The target was a Kazal-like domain-containing protein from Gastropoda.

Target sequence: MNRLILLGLAFTAVNCQFDGLFSSFYCSRALDKDCNNYSKHEECGQNGITYRNRCEYTQARCQGTQTDIAHYGPCTAGSHTNNTIPGFDGDQAALDFLCVQLSHETCPSTVDQVCASDNVTYQNLCEYEKQKCTHRDLHIQNSGVCA

Starting binder: SDEEERRAMIQKIILGLAFVLTPGSYDEDYADYFRTNPLTAEEVEEAKQILPVIKVLIEDMEARGIREDEVEYRALLIIYGKLSEAVQAYYRAQ

In silico complex, binder last:
């Protein structure tokens, strides 16, 4: 069966339901959280407000704020409208999620090497991803060892 | 376009569900999160609608040759597993 057809059918059939999940499932749980229990990891909204962490941003969205994140870090003068600052995207959201998971885990000893853009050979994806959490511009050059 | 819609859906799923599934505080054993924060009946029905979409996105990424080193792919796999387990736990408790 064509996976593009399956994706199209699933996307169409659930699009309305997905919006409901975003507003009820997600927000019900997000609004119950105490955002002071989360680490400070500031994000600047396109509205010029600095959110202490993703928890505060999420709660603001659930309470009606209609802004996206302009960049990581606090807002500075004019920074929320500065198009030269890298914007928020799915890779950054995925990395934030993954970095929280990694903070609770020891990497496995499995050898499945990757070469990163710093020309370091990491023993496996886990070790590379831990380094990327503190060096957000790091990326994979190739599988295996660096040349 | 369909590609822009696919990317937007991936980002919504990651942004929306990753935070809920990762408490990020002292109570951060996310394997137990749904034991102490079980899904409601309404949430289970919503999850059952979303899980096939996540699975199709994962399979589409695999068909495109997306490597397991892609952080969006890794995040969707974890989200799918956690949400699936939460639904299963709900029915086991019935």
């Amino acid at each position: 069966m064509n996976r593009l057809i399956l994706l199209g059918l699933a996307f169409t059939a659930v699009n309305c339901q997905f919006d409901g999940l975003f507003s009820s499932f997600y927000c019900s749980r997000a609004l119950d959280k105490d955002c002071n229990n989360y680490s400070k990891h500031e994000e600047c909204g396109q509205n010029g407000i600095t959110y202490r962490n993703r928890c505060e941003y999420t709660q603001a969205r659930c309470q009606g704020t209609q802004t996206d994140i302009a960049h990581y870090g606090p807002c500075t003068a004019g920074s929320h409208t500065n198009n030269t600052i890298p914007g928020f995207d799915g890779d950054q959201a995925a990395l934030d999620f993954l970095c929280v998971q990694l903070s609770h885990e020891t990497c496995p000893s499995t050898v499945d090497q990757v070469c990163a853009s710093d020309n370091v050979t990491y023993q496996n994806l886990c070790e590379y991803e831990k380094q990327k959490c503190t060096h957000r511009d790091l990326h994979i050059q190739n599988s295996g060892v660096c040349a | 376009s369909d590609e822009e819609e696919r990317r937007a859906m991936i980002q919504k799923i990651i942004l929306g569900l990753a935070f809920v599934l990762t408490p990020g505080s002292y109570d951060e054993d996310y394997a137990d999160y749904f034991r102490t924060n079980p899904l409601t009946a309404e949430e289970v029905e919503e999850a059952k609608q979303i899980l096939p979409v996540i699975k199709v996105l994962i399979e589409d990424m695999e068909a495109r040759g997306i490597r397991e080193d892609e952080v969006e792919y890794r995040a969707l796999l974890i989200i799918y597993g956690k949400l699936s387990e939460a639904v299963q736990a709900y029915y086991r408790a019935q």

Every structure and every effect on binding here was predicted by computer, not measured.

## Trial 1: Met9 and Leu17

Placed in the starting binder, our first parent, p.Met9Glu + p.Leu17Ala left predicted binding about where it was. In the binder's first helix, Met9 had packed against target Phe11, whereas glutamate lay against the polar Asn15. Leu17 had only grazed the target, so shortening it probably cost little.

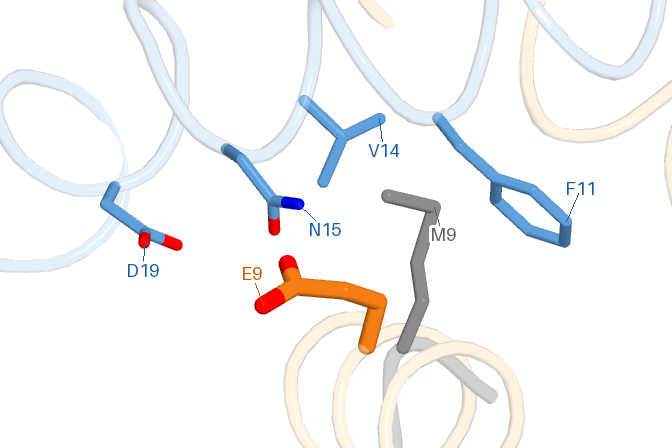
Here is p.Met9Glu near target Phe11, Val14, Asn15 and Asp19, with the old side chain gray, the new one orange and the target's residues blue. These views use one predicted model apiece and draw its polar contacts as dashes; a bond that most other predictions lack is treated as absent in the text.

## Trial 2: Ala18 and Val71

The p.Ala18Val + p.Val71Ser variant was predicted to bind much like the parent. Binder position 18 rested on target Phe97 either way. In the fourth helix, Val71 had packed against target Ala94 and Leu98, which the small, polar serine only brushed. New polar contacts elsewhere may have compensated.

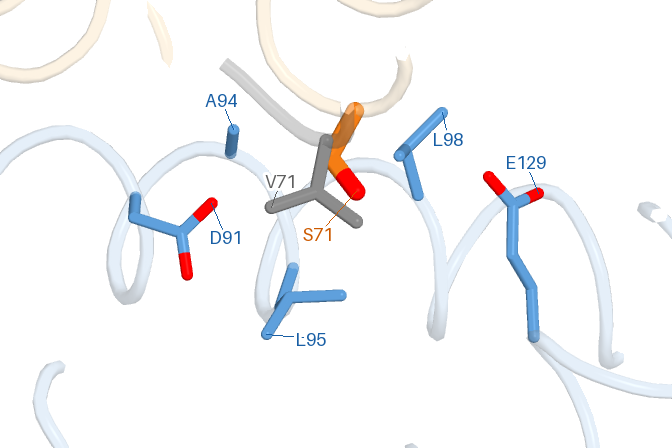
This is p.Val71Ser beside target Asp91, Ala94, Leu95 and Leu98.

## Trial 3: Arg6 and Val71

With p.Arg6His + p.Val71Ala, predicted affinity was similar to the parent's. Histidine largely gave up Arg6's packing on target Leu7. Alanine kept target Ala94 and exchanged Leu98 for Leu95. As with serine, the interface seemed able to spare valine's bulk.

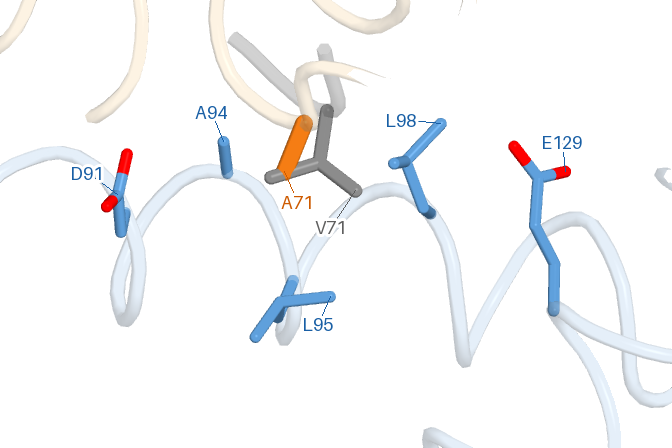
Here p.Val71Ala is shown with target Ala94, Leu95 and Leu98.

## Trial 4: Phe19 and Asp60

Predicted affinity after p.Phe19Leu + p.Asp60Ala stood level with the parent's. Binder Phe19 had nestled among target Ala30, Lys33, Tyr38, Cys55 and Thr58. Leucine held on to Tyr38, Cys55 and Thr58, suggesting that a smaller hydrophobic side chain could serve. Position 60 stayed at the fringe.

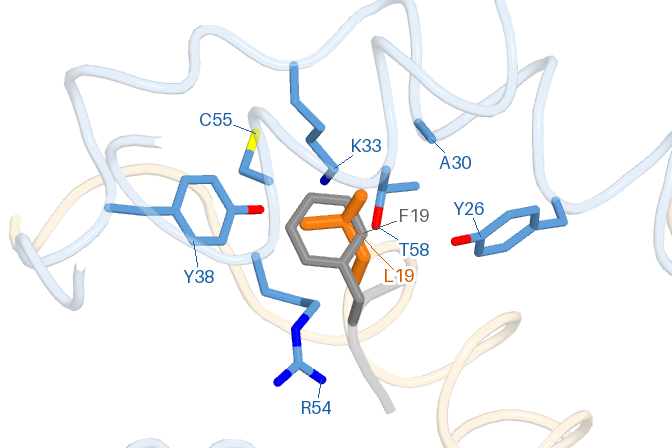
We see p.Phe19Leu among target Ala30, Lys33, Tyr38, Cys55 and Thr58.

## Trial 5: Glu62 and Ala63

Introducing p.Glu62Tyr + p.Ala63Met shifted predicted binding unfavorably, and the complex could not be modelled with confidence. In the binder's third helix, Glu62 had made no lasting target contact and Ala63 had merely skimmed target Arg3, so the contacts don't explain the loss. We kept the starting binder.

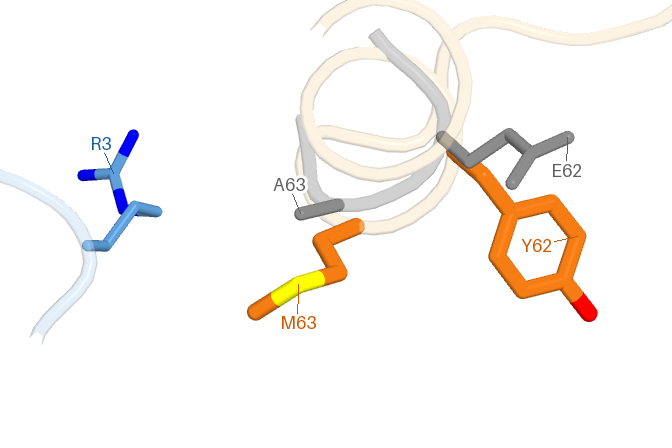
This view shows p.Glu62Tyr + p.Ala63Met with target Arg3.

## Trial 6: Met9 and Tyr33

For p.Met9Val + p.Tyr33Phe, the modelled interface bound about as well as the parent's. Valine preserved the binder's hydrophobic contact with target Phe11 and added Val14. In the second helix, position 33 hardly met the target, with or without its hydroxyl.

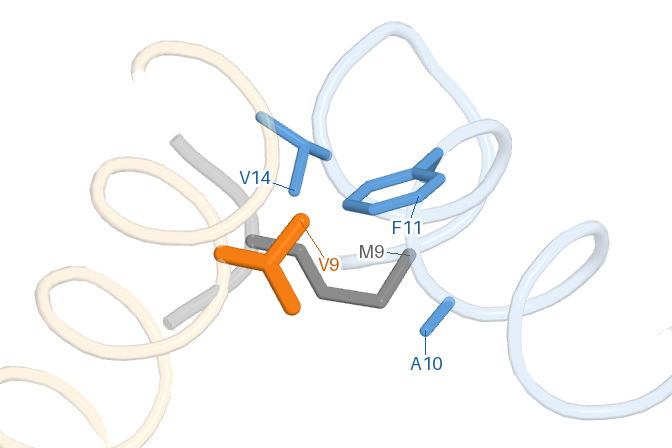
Here is p.Met9Val beside target Ala10, Phe11 and Val14.

## Trial 7: Gln11 and Glu46

The p.Gln11His + p.Glu46Tyr variant had a predicted affinity close to the parent's. Binder Gln11 had rested on target Gly90, and histidine added packing on Phe88 and hydrogen bonds to Asp91 and the Gly90 backbone. Tyrosine traded Glu46's hydrogen bond to target Ser24 for packing on Gln17 and Leu21. Losses elsewhere, including binder Lys12's salt bridge to target Asp19, may have cancelled the gains.

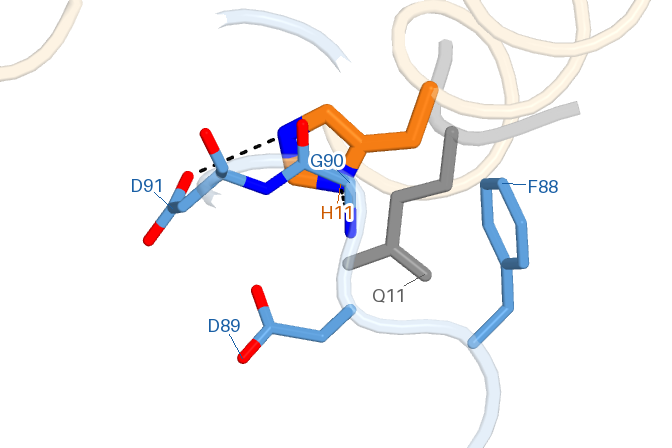
This is p.Gln11His with target Phe88, Gly90 and Asp91.

## Trial 8: Val53

On its own, p.Val53Met left predicted binding essentially unchanged. From the binder's third helix, methionine kept valine's contact with target Val14 and also reached Phe18. So there was room for a longer hydrophobic side chain, but no evident reward.

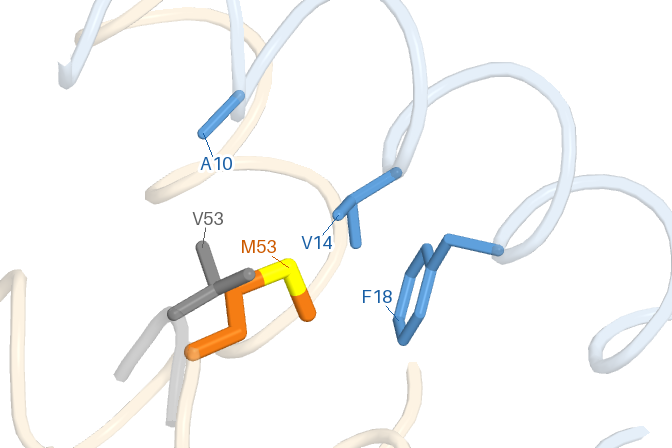
We see p.Val53Met near target Ala10, Val14 and Phe18.

## Trial 9: Ile13 and Glu43

Predicted affinity after p.Ile13Ala + p.Glu43Gln stood above the parent's. In the third helix, Glu43 had packed on target Phe25 and formed a salt bridge with Arg29. Glutamine packed on both and hydrogen-bonded to Ser28 and Arg29, as suits an amide that can both donate and accept. Alanine gave up Ile13's contact with target Phe18 and only brushed Phe22. We can't divide the credit, and both mutations went into the new parent.

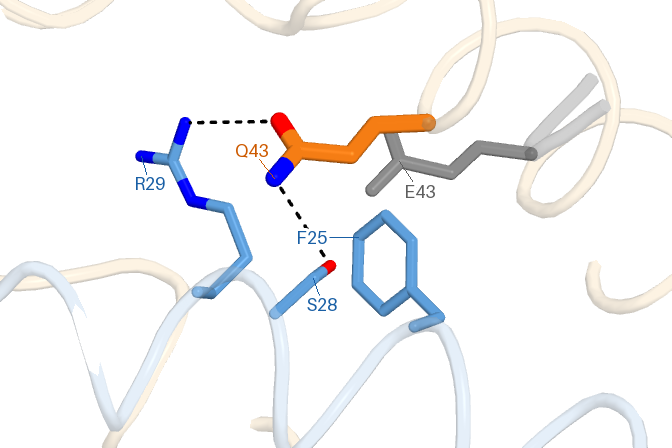
Here p.Glu43Gln faces target Phe25, Ser28 and Arg29.

## Trial 10: Tyr26 and Glu46

In this parent, p.Tyr26Phe + p.Glu46Tyr sharply weakened predicted binding, leaving no reliable model of the complex. Binder Tyr26, in a loop, had scarcely touched target Val100 and His104. Glu46 had lain against target Leu21, Ser24 and Phe25, hydrogen-bonding to Ser24 and the Phe25 backbone. Tyrosine had been tolerated there in trial 7, so the cause could have been the changed parent, the missing hydroxyl at 26, or the combination.

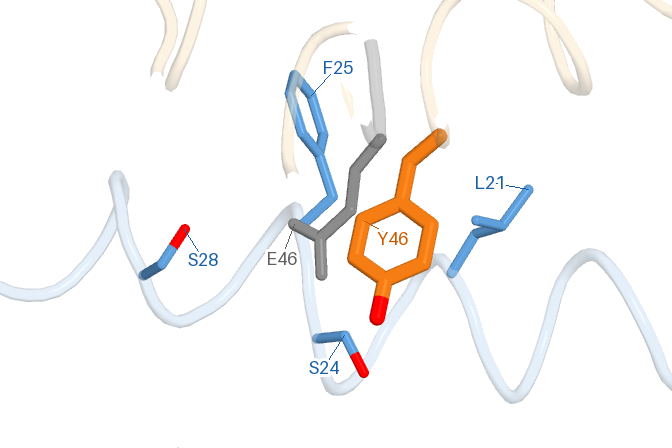
This is p.Glu46Tyr beside target Leu21, Ser24 and Phe25.

## Trial 11: Leu15 and Glu46

The p.Leu15Met + p.Glu46Met variant was expected to bind no differently from the parent. Like binder Leu15, methionine packed on target Phe88 and Ala93. At position 46, methionine kept glutamate's packing without its hydrogen bonds, which suggests those bonds were dispensable.

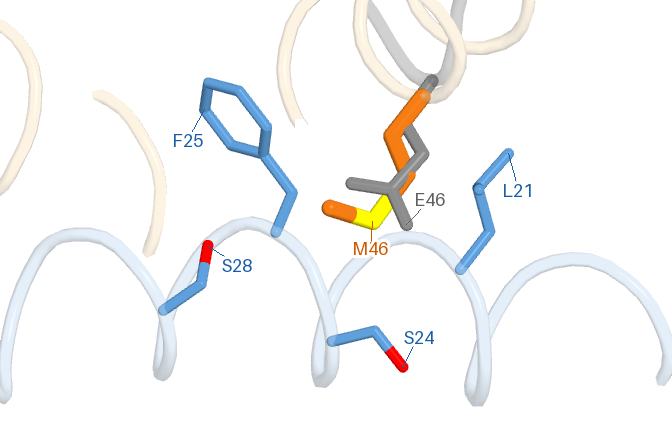
Here is p.Glu46Met against target Leu21, Ser24 and Phe25.

## Trial 12: Leu15 and Ile78

With p.Leu15Ile + p.Ile78Val, computed affinity remained near the parent's. Isoleucine, which branches closer to the backbone, lost Leu15's packing on target Phe88 and only grazed Ala93. In the binder's fourth helix, valine retained Ile78's contact with target Phe97 and added Gln101, perhaps helping to offset that loss.

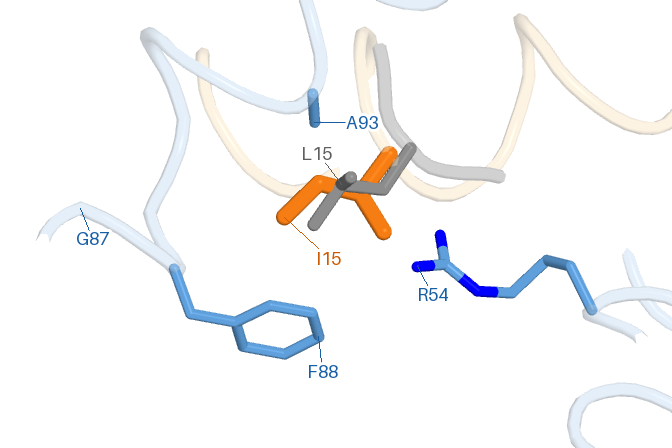
We see p.Leu15Ile near target Arg54, Phe88 and Ala93.

## Trial 13: Gln43

Predicted affinity after p.Gln43Tyr rose above the parent's, and this time one mutation was responsible. Tyrosine dropped glutamine's hydrogen bonds but still packed on target Phe25 and Arg29. An aromatic ring suits both a phenyl ring and arginine's flat, charged end, which plausibly explains the gain.

The binder also shifted. Its Ala13 and Val53 now packed on target Phe22, and Glu46 formed a salt bridge with Arg29, while binder Met9 left target Phe11 and Lys12 lost its bridge to Asp19. This variant became the parent.

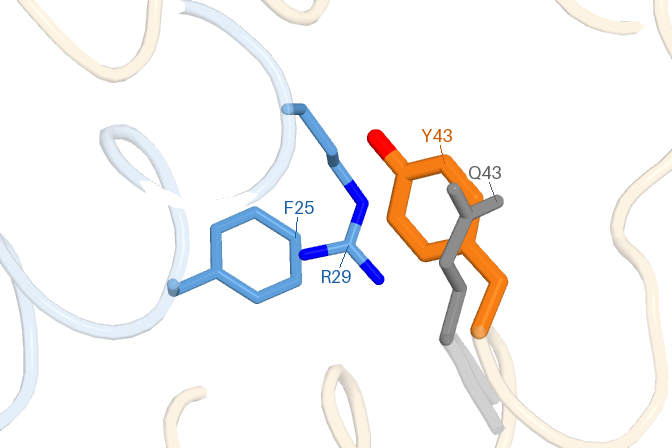
Here is p.Gln43Tyr with target Phe25 and Arg29, the old binder laid onto the new pose.

## Trial 14: Lys12 and Glu46

Adding p.Lys12Pro + p.Glu46Arg moved predicted binding far in the unfavorable direction, with no trustworthy placement of the binder. Lys12 had had little target contact in this parent, but proline could have disrupted the binder's first helix. Arginine replaced Glu46, the partner of target Arg29, with a like charge that could repel it. Either might have been enough.

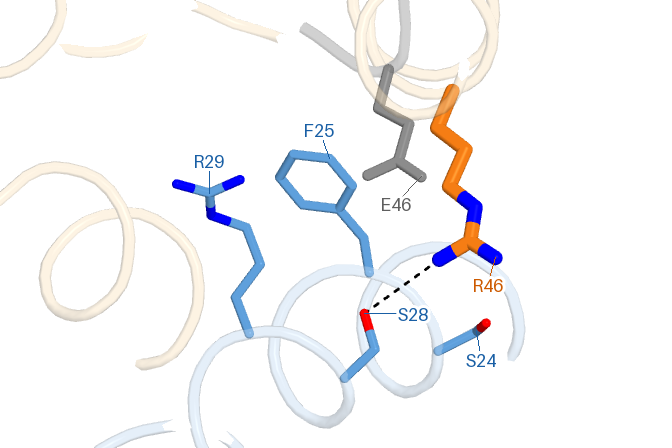
This is p.Glu46Arg near target Phe25, Ser28 and Arg29.

## Trial 15: Arg7 and Asp29

The p.Arg7Tyr + p.Asp29Glu variant was predicted to bind far worse than the parent, and its docking was uncertain. Binder Arg7 had only skimmed target Asp91, and the loop residue Asp29 had only skimmed target His104. Removing a positive charge near Asp91 may have mattered, but such faint contacts don't account for so large a drop.

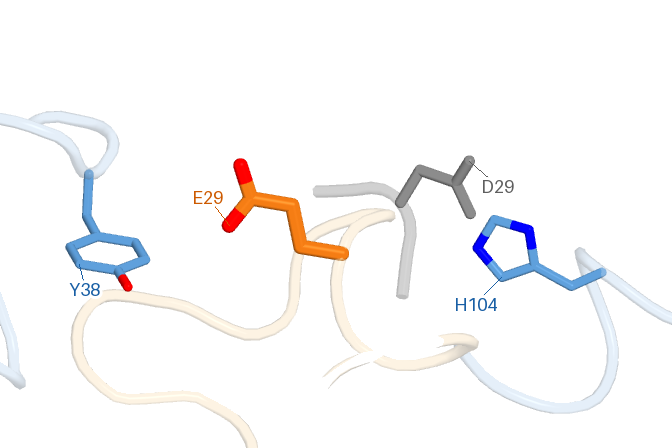
Here p.Asp29Glu is shown with target Tyr38 and His104.

## Trial 16: Gly24 and Glu72

With p.Gly24Pro + p.Glu72Leu, predicted affinity was higher than the parent's. Binder Gly24 had brushed target Tyr38. Proline made no steady contact, though it may have stiffened the loop. Leucine, like Glu72, touched the target only lightly, but it removed a negative charge near target Asp91, which now formed a salt bridge with binder Arg7. Relief of repulsion is a reasonable inference, although neither mutation was tried alone. Both were kept.

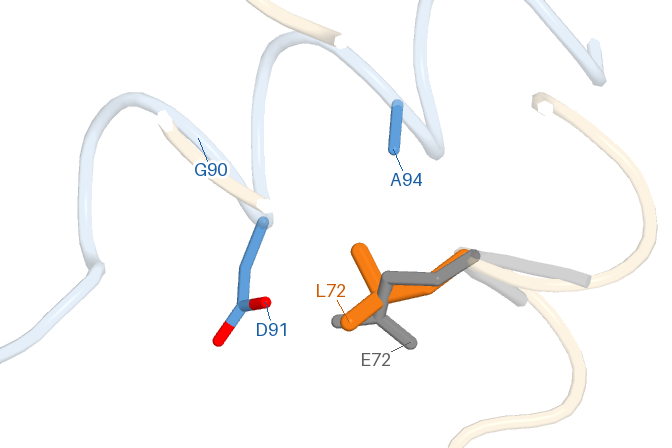
We see p.Glu72Leu beside target Gly90, Asp91 and Ala94.

## What this target wants

The best design carried p.Ile13Ala + p.Gly24Pro + p.Glu43Tyr + p.Glu72Leu. It was predicted to bind far better than the starting binder, through a confidently modelled interface.

Final binder: SDEEERRAMIQKAILGLAFVLTPPSYDEDYADYFRTNPLTAEYVEEAKQILPVIKVLIEDMEARGIREDEVLYRALLIIYGKLSEAVQAYYRAQ

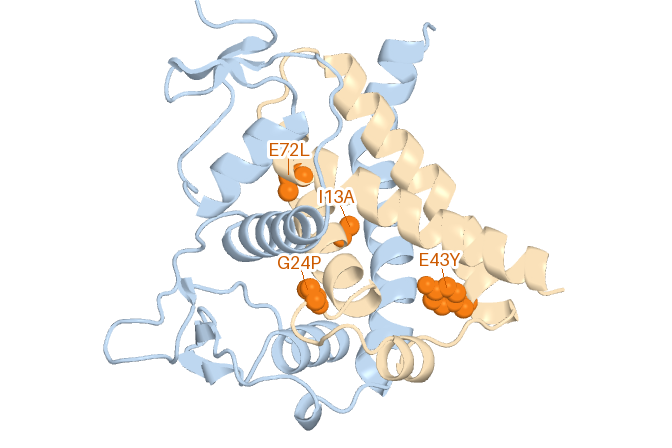
This is the whole final complex, target pale blue and binder pale orange, with side chains that differ from the start as orange spheres.

The predictions favored a broad hydrophobic interface. Binder Ala13, Leu17, Ile50, Val53, Ile54 and Leu57 gathered around target Phe22, with Val53 and Leu57 also covering Phe18. Binder Ala18, Ile78 and Ile79 met target Phe97, and Phe19 sat against target Tyr38, Cys55 and Thr58, where leucine also served. The clearest preference was for tyrosine at binder position 43, against target Phe25 and Arg29.

Around that core, the favored design paired opposite charges: binder Arg7 with target Asp91, Lys12 with Asp19, Glu46 with Arg29, Glu70 with Lys132, and Arg74 with Glu129. A neutral residue at 72 and proline at 24 were favored together, while binder positions 9, 15, 53 and 71 accepted alternatives without clear gain.

The predictions argued against proline in the first helix together with a positive charge facing target Arg29. They also disfavored the paired mutations at binder positions 62 and 63, 26 and 46, and 7 and 29, so even a residue with little target contact should not be assumed free to change.